Scientist: The target is an IS5 family transposase from Pseudomonadota: MAKALLPDDLWALIQPLLPAYRPSPKGGRPRIDDRAALTGILFVLKTGLPWEYLPRELGCGSGMSCWRRLHAWQQAGVWQRIHDAMLQHLREYDQIQWERASVDSASVPSPLGGQHTGPNPTDRGKLGCKHHLLVDQRGLPLVASISGAQVHDSRMLIPLLEAVPSVAGLAGRPRKRPAKLHADKAYASRAHRAWLRSRGIAPRKARYGIESRERLGKWRWVVERTLGWLHRFRRLRIRYERRADIHQAFLSLACILICWRYIQRFC

The starting minibinder is: MDYEDYFYDENGKLSLEKAMENFIDLLDLMEEGVENGDEDKLAEARDIIKSNPIMRKLFEALEKAGYFSDDAVEFFRSVLQ

Backbone model:
């Protein structure tokens, strides 16, 4: 199968969720086509190529035009809207496995610094950014967010779970919470366990005294695998964006592409 | 393979699908070859990079941006000699 970055059927799902283009009444030059801009953005995400090196021969306009579109769509909430639509589609086919979720994080270098960057204690204090990920039982990305590398993982648990979108599609109320949450010891305070139980979420693993603690659990492996998939997108291996919103846009887009793979496989 | 083979279809028309696939595949080929010590993949990557000036320019940009491991940088610089 061709490895097209933006195949026609993916574009058909995305296009209705983009804002309508209105030419400037002041008579400026028309903006590049939305599909071309999205293709240039995806090329940069996958290759890591600096924006200035985006070849004009690809027909995606300049790197700056693509960057401006990435930013405008982030400010308009487009990436979150697309991710939610992908999850809605998967829910309609009963392909989100809510019984178990897993949470983990991974750090990447952020050598230029910026918003939500900070010294990475495991990398001699070099500036870094954390990617925090919550996945369902199969590793489907439900929520992804960023923090500075110095932020302890436990501080992100509640924000991640509160960010889980309401996903309609089947009879009954939209599902917003997992039944069970698998997390390592970094997430395992008594206060966090009490908070989870008060929301009807059973905390799993990371309790001291379980003899299999040093084995990588099946469910933790699932979230680590999805973090690994996210980091196959080269723009997510090193964060060069000083703006947190632009880096978040790349992270959200990578999650969208992973959700698209689940749609292709299970729907 | 030269620049046109990586970006243009057999009819000489620009193909975004071909360009994306071929450049990403070349990056993967080199990185897998370095990571796994796979001399066949490294030889193939070397031949493509040496024969394609646009690919060399793009790889130089990625090297300067720090995306390559130390071993990949060493391999890439050996290709340029």

Colleague: All structures and binding effects here are computational predictions, not experimental measurements.

Scientist: The first candidate pairs L14F, in a binder loop, with L62Y in helix 3. The starting binder has no reliable pose, so neither leucine has known contacts. Do these replacements reduce predicted affinity?

Colleague: Yes, they reduce it. This candidate cannot be placed reliably either, so contacts offer no explanation. The starting design remains the current lead.

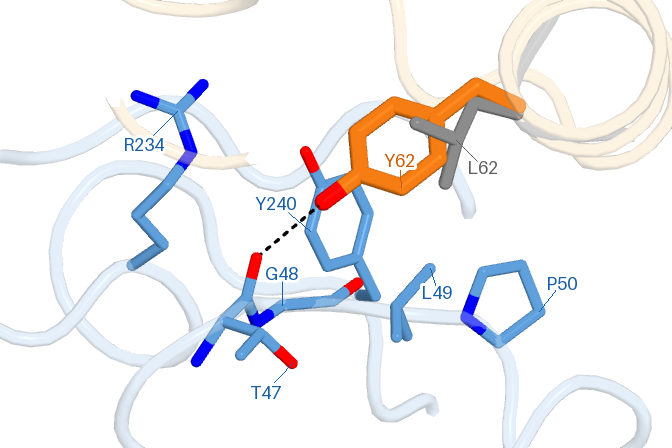
L62Y near target G48, L49 and P50, with the earlier binder overlaid on the new pose, the old side chain gray, the new one orange and target residues blue. Here and below, any dashes link polar atoms that lie close in one sampled model; the description keeps to bonds found in a majority of the models.

Scientist: Y67R replaces a binder loop tyrosine, also without assignable contacts. Is this candidate predicted to outperform the current lead?

Colleague: Yes, it is, and Y67R is kept. The binder now has a defined pose, where R67 hydrogen-bonds to the backbone of target G48 and lies against target P50 and Y240. That bond probably helps anchor it, despite the nearby positive charge of target R235.

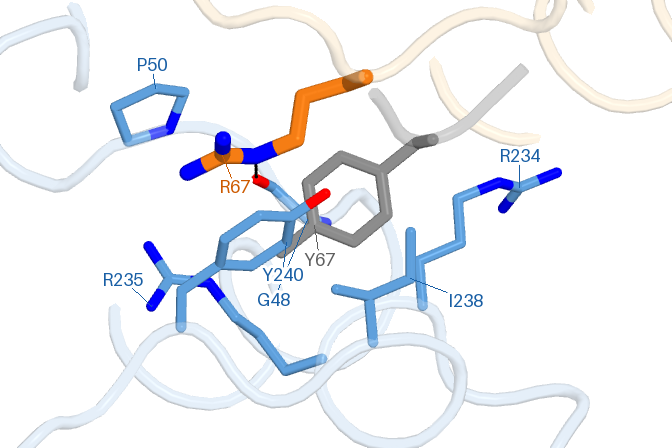
Y67R beside target G48, P50, R235 and Y240.

Scientist: In binder helix 1, L16 rests on target L58 and G59, while A19 grazes target L58. In which direction do L16I and A19L push modelled binding?

Colleague: Sharply upward, so both carry forward. I16 still meets target L58, and L19 only brushes it. Elsewhere, binder K57 gains a salt bridge to target E57, and binder L58 and A65 reach target F43 and Y53, respectively. The pair may seat the whole binder better, though neither replacement can take sole credit.

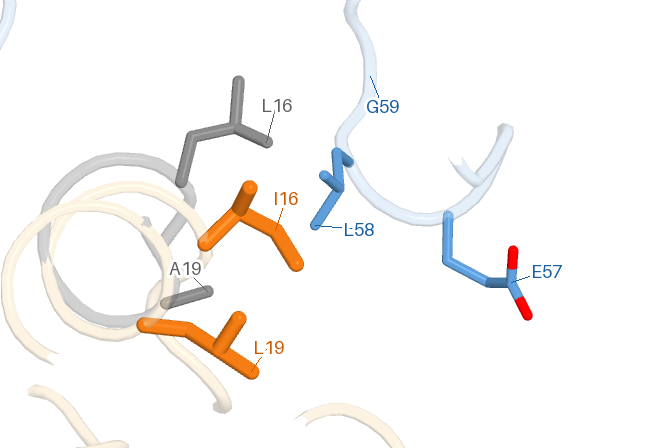
L16I and A19L near target E57, L58 and G59.

Scientist: Further along helix 1, binder L27 touches target T47 and R234, and binder E31 forms salt bridges with target R234 and R237. Would L27Y with E31Y be a gain or a loss?

Colleague: A large predicted loss, and both are dropped. No dependable pose remains. Removing an acid beside two arginines while adding two bulky rings plausibly spoils both charge pairing and fit.

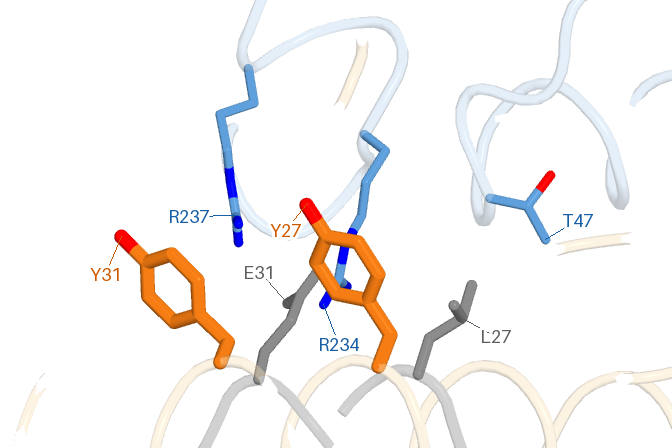
L27Y and E31Y with target T47, R234 and R237.

Scientist: In helix 1, binder I16 contacts target L58, binder I24 contacts target F43 and K46, and binder E31 pairs with those arginines. In helix 3, binder K57 pairs with target E57. What is the expected effect of I16N, I24Y, E31N and K57N together?

Colleague: They are expected to diminish binding greatly, so the current lead stands. The placement becomes uncertain. Asparagine supplies neither isoleucine's nonpolar surface nor the charges for salt bridges, so several losses may add up.

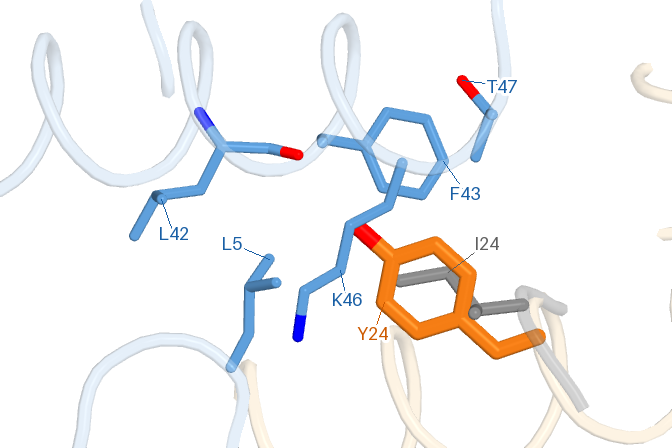
I24Y near target F43, K46 and T47, with the candidate overlaid on the earlier pose.

Scientist: Binder M20, in helix 1, nestles among target L5, T39, F43, L58 and C60. Binder L80, in helix 4, has no lasting target contact. Do M20E and L80M reduce predicted affinity?

Colleague: No, they leave it about as it is, and neither is adopted. The pose shifts, and E20 forms a salt bridge with target K46. Binder Y3 reaches target P55 and E57, and binder Y8 reaches target L58, while binder I16 and E21 lose contacts. The gains seem to offset the lost packing.

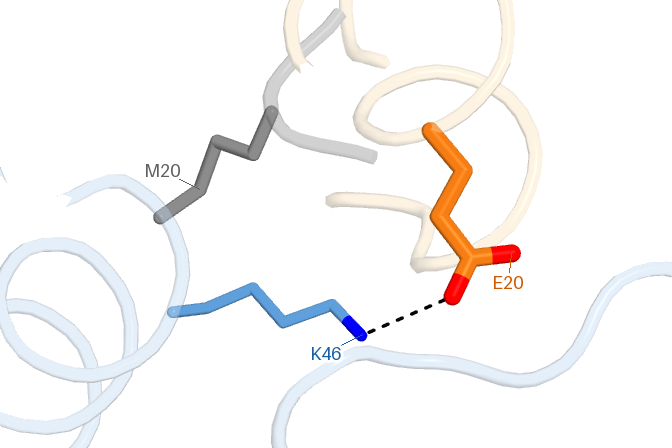
M20E beside target K46, with the earlier binder overlaid on the new pose.

Scientist: Consider E17K, E21D and I24Y in helix 1, with L62I in helix 3. Binder E17 skims target A4, and binder E21 lies along target K3, A4 and L5, hydrogen-bonding to the L5 backbone. Binder I24 meets target F43 and K46, and binder L62 meets target L49. Does this candidate outperform the current lead?

Colleague: No, it is predicted to underperform badly and is set aside. It has no trustworthy pose. Both candidates containing I24Y lose their pose, which could mean the ring is too bulky there, but neither isolates it.

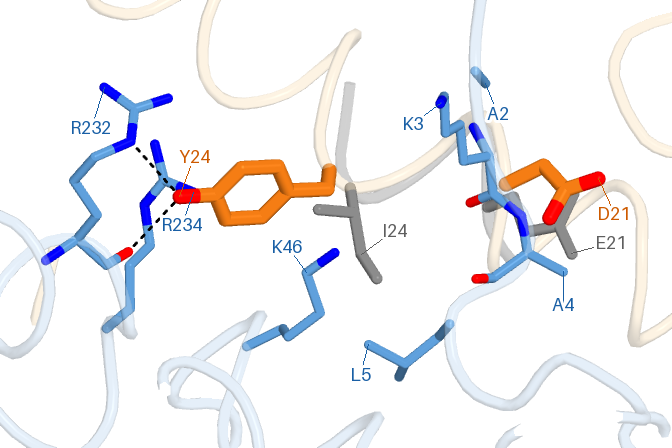
I24Y and E21D with target K3, A4, L5, K46 and R234.

Scientist: Binder L26, in helix 1, makes no consistent target contact, and binder L62 sits against target L49. Which way do L26A and L62F push binding?

Colleague: Upward in the predictions, and this becomes the current lead. F62 spreads across target G48, L49 and P50, suggesting that a flat ring suits this loop. The pose also shifts: binder L14, I16 and E17 gain packing against target E57, F43 and A4, respectively, while binder M20 and E21 give up some contacts. L26A may contribute too.

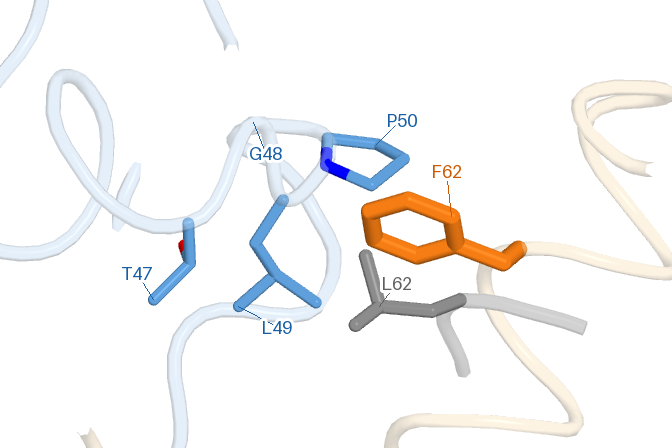
L62F beside target G48, L49 and P50.

Scientist: Binder F62 covers that loop, and binder R67 holds the target G48 backbone while touching target P50 and Y240. Would F62D with R67E be a gain or a loss?

Colleague: A heavy loss in computed binding, so neither stays. The binder no longer docks convincingly. An acid might seem attractive near target R235, but glutamate cannot donate arginine's hydrogen bond, and aspartate puts a charge against a nonpolar surface. Either could be responsible.

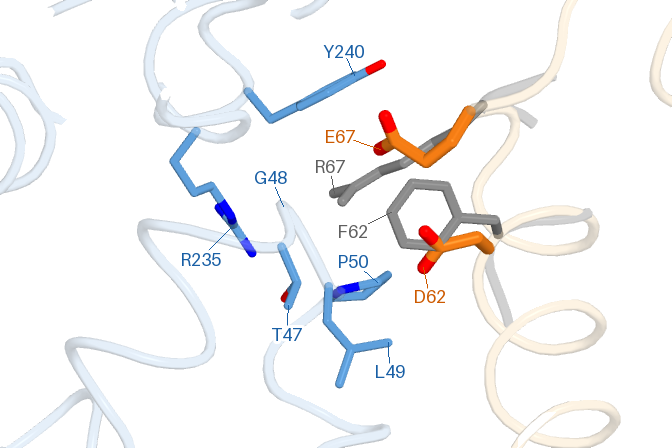
R67E and F62D near target G48, L49, P50, R235 and Y240, with the candidate overlaid on the earlier pose.

Scientist: Binder I24, in helix 1, now leans on target K46 and T47. What is the expected effect of I24N alone?

Colleague: It is expected to diminish binding, and the current lead is unchanged. N24 hydrogen-bonds to target R234 and the target K46 backbone, and still touches T47, but binder F23 loses target L49. The new bonds may not repay the lost packing and the cost of stripping water from an amide.

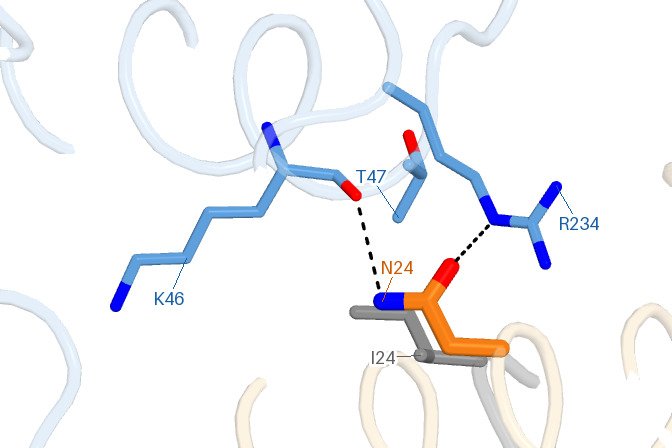
I24N with target K46, T47 and R234.

Scientist: In helix 1, binder I16 contacts target L5, F43 and L58. Binder E17 touches target A4 and L5, bonding to the L5 backbone. Binder E21 meets target A2, and binder A26 has no regular partner. Do I16L, E17A, E21V and A26I reduce predicted affinity?

Colleague: Yes, greatly, and all are discarded. L16 keeps only target L58, A17 keeps only target A4, and V21 and I26 make no stable contact. Binder F23 and F62 also lose some packing, although binder K57 regains its salt bridge. A looser hold around target L5 is a likely cause.

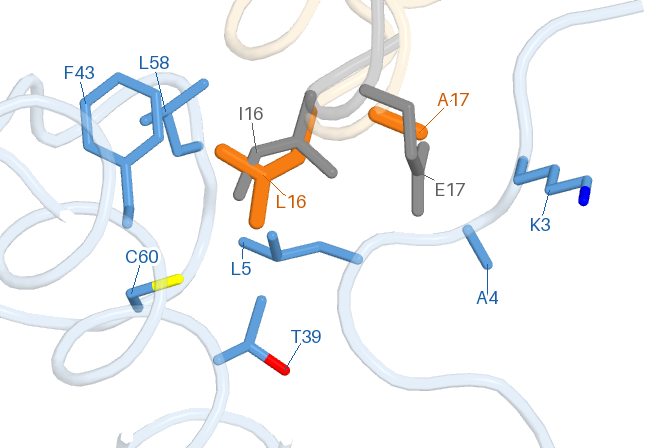
I16L and E17A near target A4, L5, F43 and L58.

Scientist: Binder K18, in helix 1, just reaches target A2, and binder A61, in helix 3, touches target Y53. Does the candidate with K18H and A61F outperform the current lead?

Colleague: No, its modelled binding is far weaker, so it is not kept. H18 still grazes target A2, and F61 still meets target Y53. The contacts do not explain the drop.

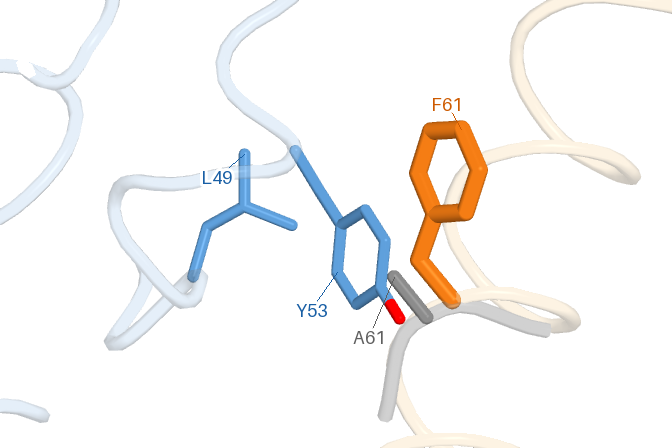
A61F beside target L49 and Y53.

Scientist: Binder M20 now rests against target L5, F43 and K46, while binder A65, in helix 3, brushes target P50. In which direction do M20Q and A65I push predicted binding?

Colleague: Steeply downward, and the current lead holds. The pose is no longer well defined. Glutamine may sacrifice nonpolar packing without the compensating salt bridge that glutamate makes, or isoleucine may crowd target P50.

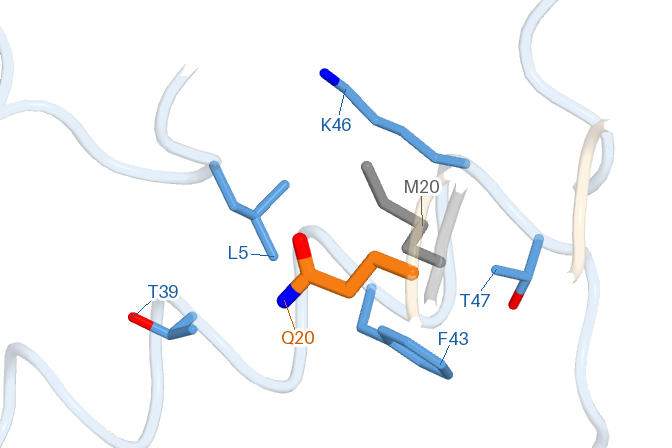
M20Q near target L5, F43 and K46, with the candidate overlaid on the earlier pose.

Scientist: Binder I16 and E17 hold the patch around target L5, while binder F62 and R67 hold the target loop from G48 to P50. Would I16L, E17L, F62L and R67Y be a gain or a loss?

Colleague: A large predicted loss, so this candidate is dropped. L16 touches target M1 and L58, L17 finds no steady partner, and L62 misses target P50. Y67 lies against target G48, R234, I238 and Y240, but lacks the backbone hydrogen bond. Both patches probably weaken together.

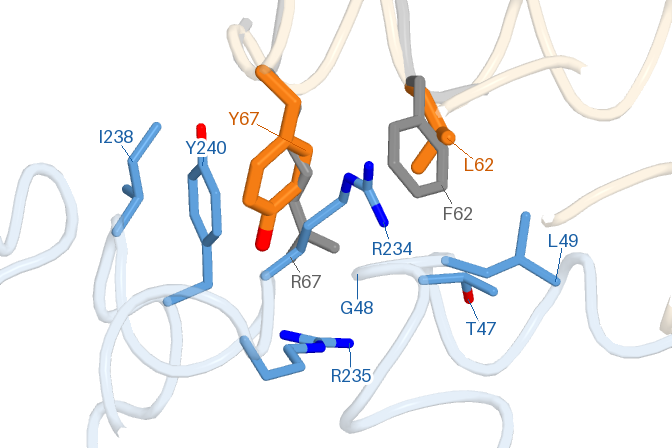
R67Y and F62L near target G48, L49, R234, I238 and Y240, with the earlier binder overlaid on the new pose.

Scientist: Along helix 1, binder E17 contacts target A4 and L5, including that backbone bond. Binder F23 meets target T47 and L49, binder I24 meets target K46 and T47, and binder L27 meets target R234. What is the expected effect of E17L, F23H, I24N and L27M?

Colleague: They are expected to enhance binding, and all are kept. L17 lies along target K3, A4 and L5, H23 touches target T47, N24 bonds to the target K46 backbone, and M27 rests on target R234. Binder I16 gains target T39 and binder L58 gains target F43, though binder M20 loses target L5. Since I24N alone is unfavorable, and E17L also appears in a losing candidate, the benefit likely depends on the combination or on the other replacements.

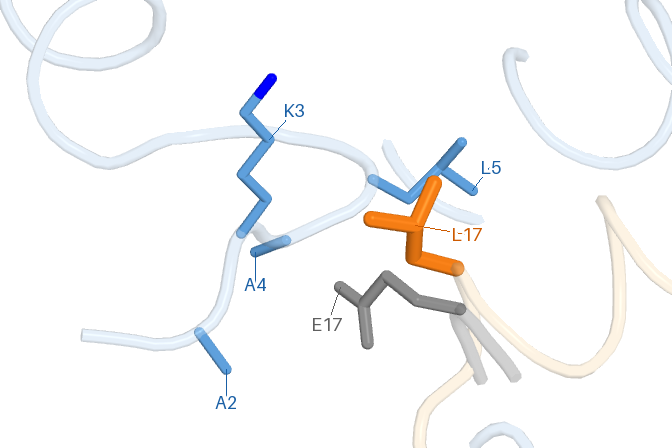
E17L beside target K3, A4 and L5.

Scientist: Which design is best overall?

Colleague: The current lead, with a confidently modelled interface and far better predicted binding than the start. It carries L16I, E17L, A19L, F23H, I24N, L26A, L27M, L62F and Y67R: MDYEDYFYDENGKLSILKLMENHNDAMDLMEEGVENGDEDKLAEARDIIKSNPIMRKLFEAFEKAGRFSDDAVEFFRSVLQ

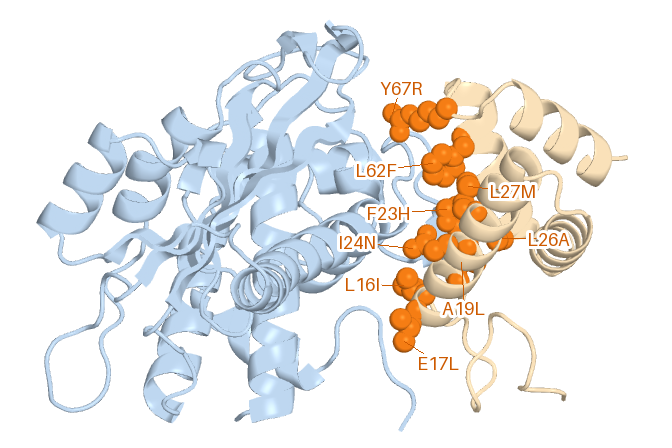
The whole final complex, with the target pale blue, the binder pale orange and side chains that differ from the start as orange spheres.

Scientist: What does this target want from a binder?

Colleague: The predictions favor a nonpolar center. Binder I16, L17, L19 and M20 cover the surface around target L5 and F43, while binder L58 and the aromatic F62 cover target L49 and its neighbors. They also favor hydrogen-bond donation to the target G48 backbone by binder R67, the only improvement isolated by a single replacement. Around that center, the charges are complementary: binder D28 and E31 face target R234, D28 also reaches target R237, and binder K57 faces target E57.

The predictions argue against acids at binder positions 62 and 67, tyrosines at 24, 27 and 31, larger side chains at 61 and 65, and giving up isoleucine at 16, although these warnings all come from combined replacements. Asparagine at 24 is favored only alongside other helix 1 changes, so an added hydrogen bond needs weighing against the packing it may cost.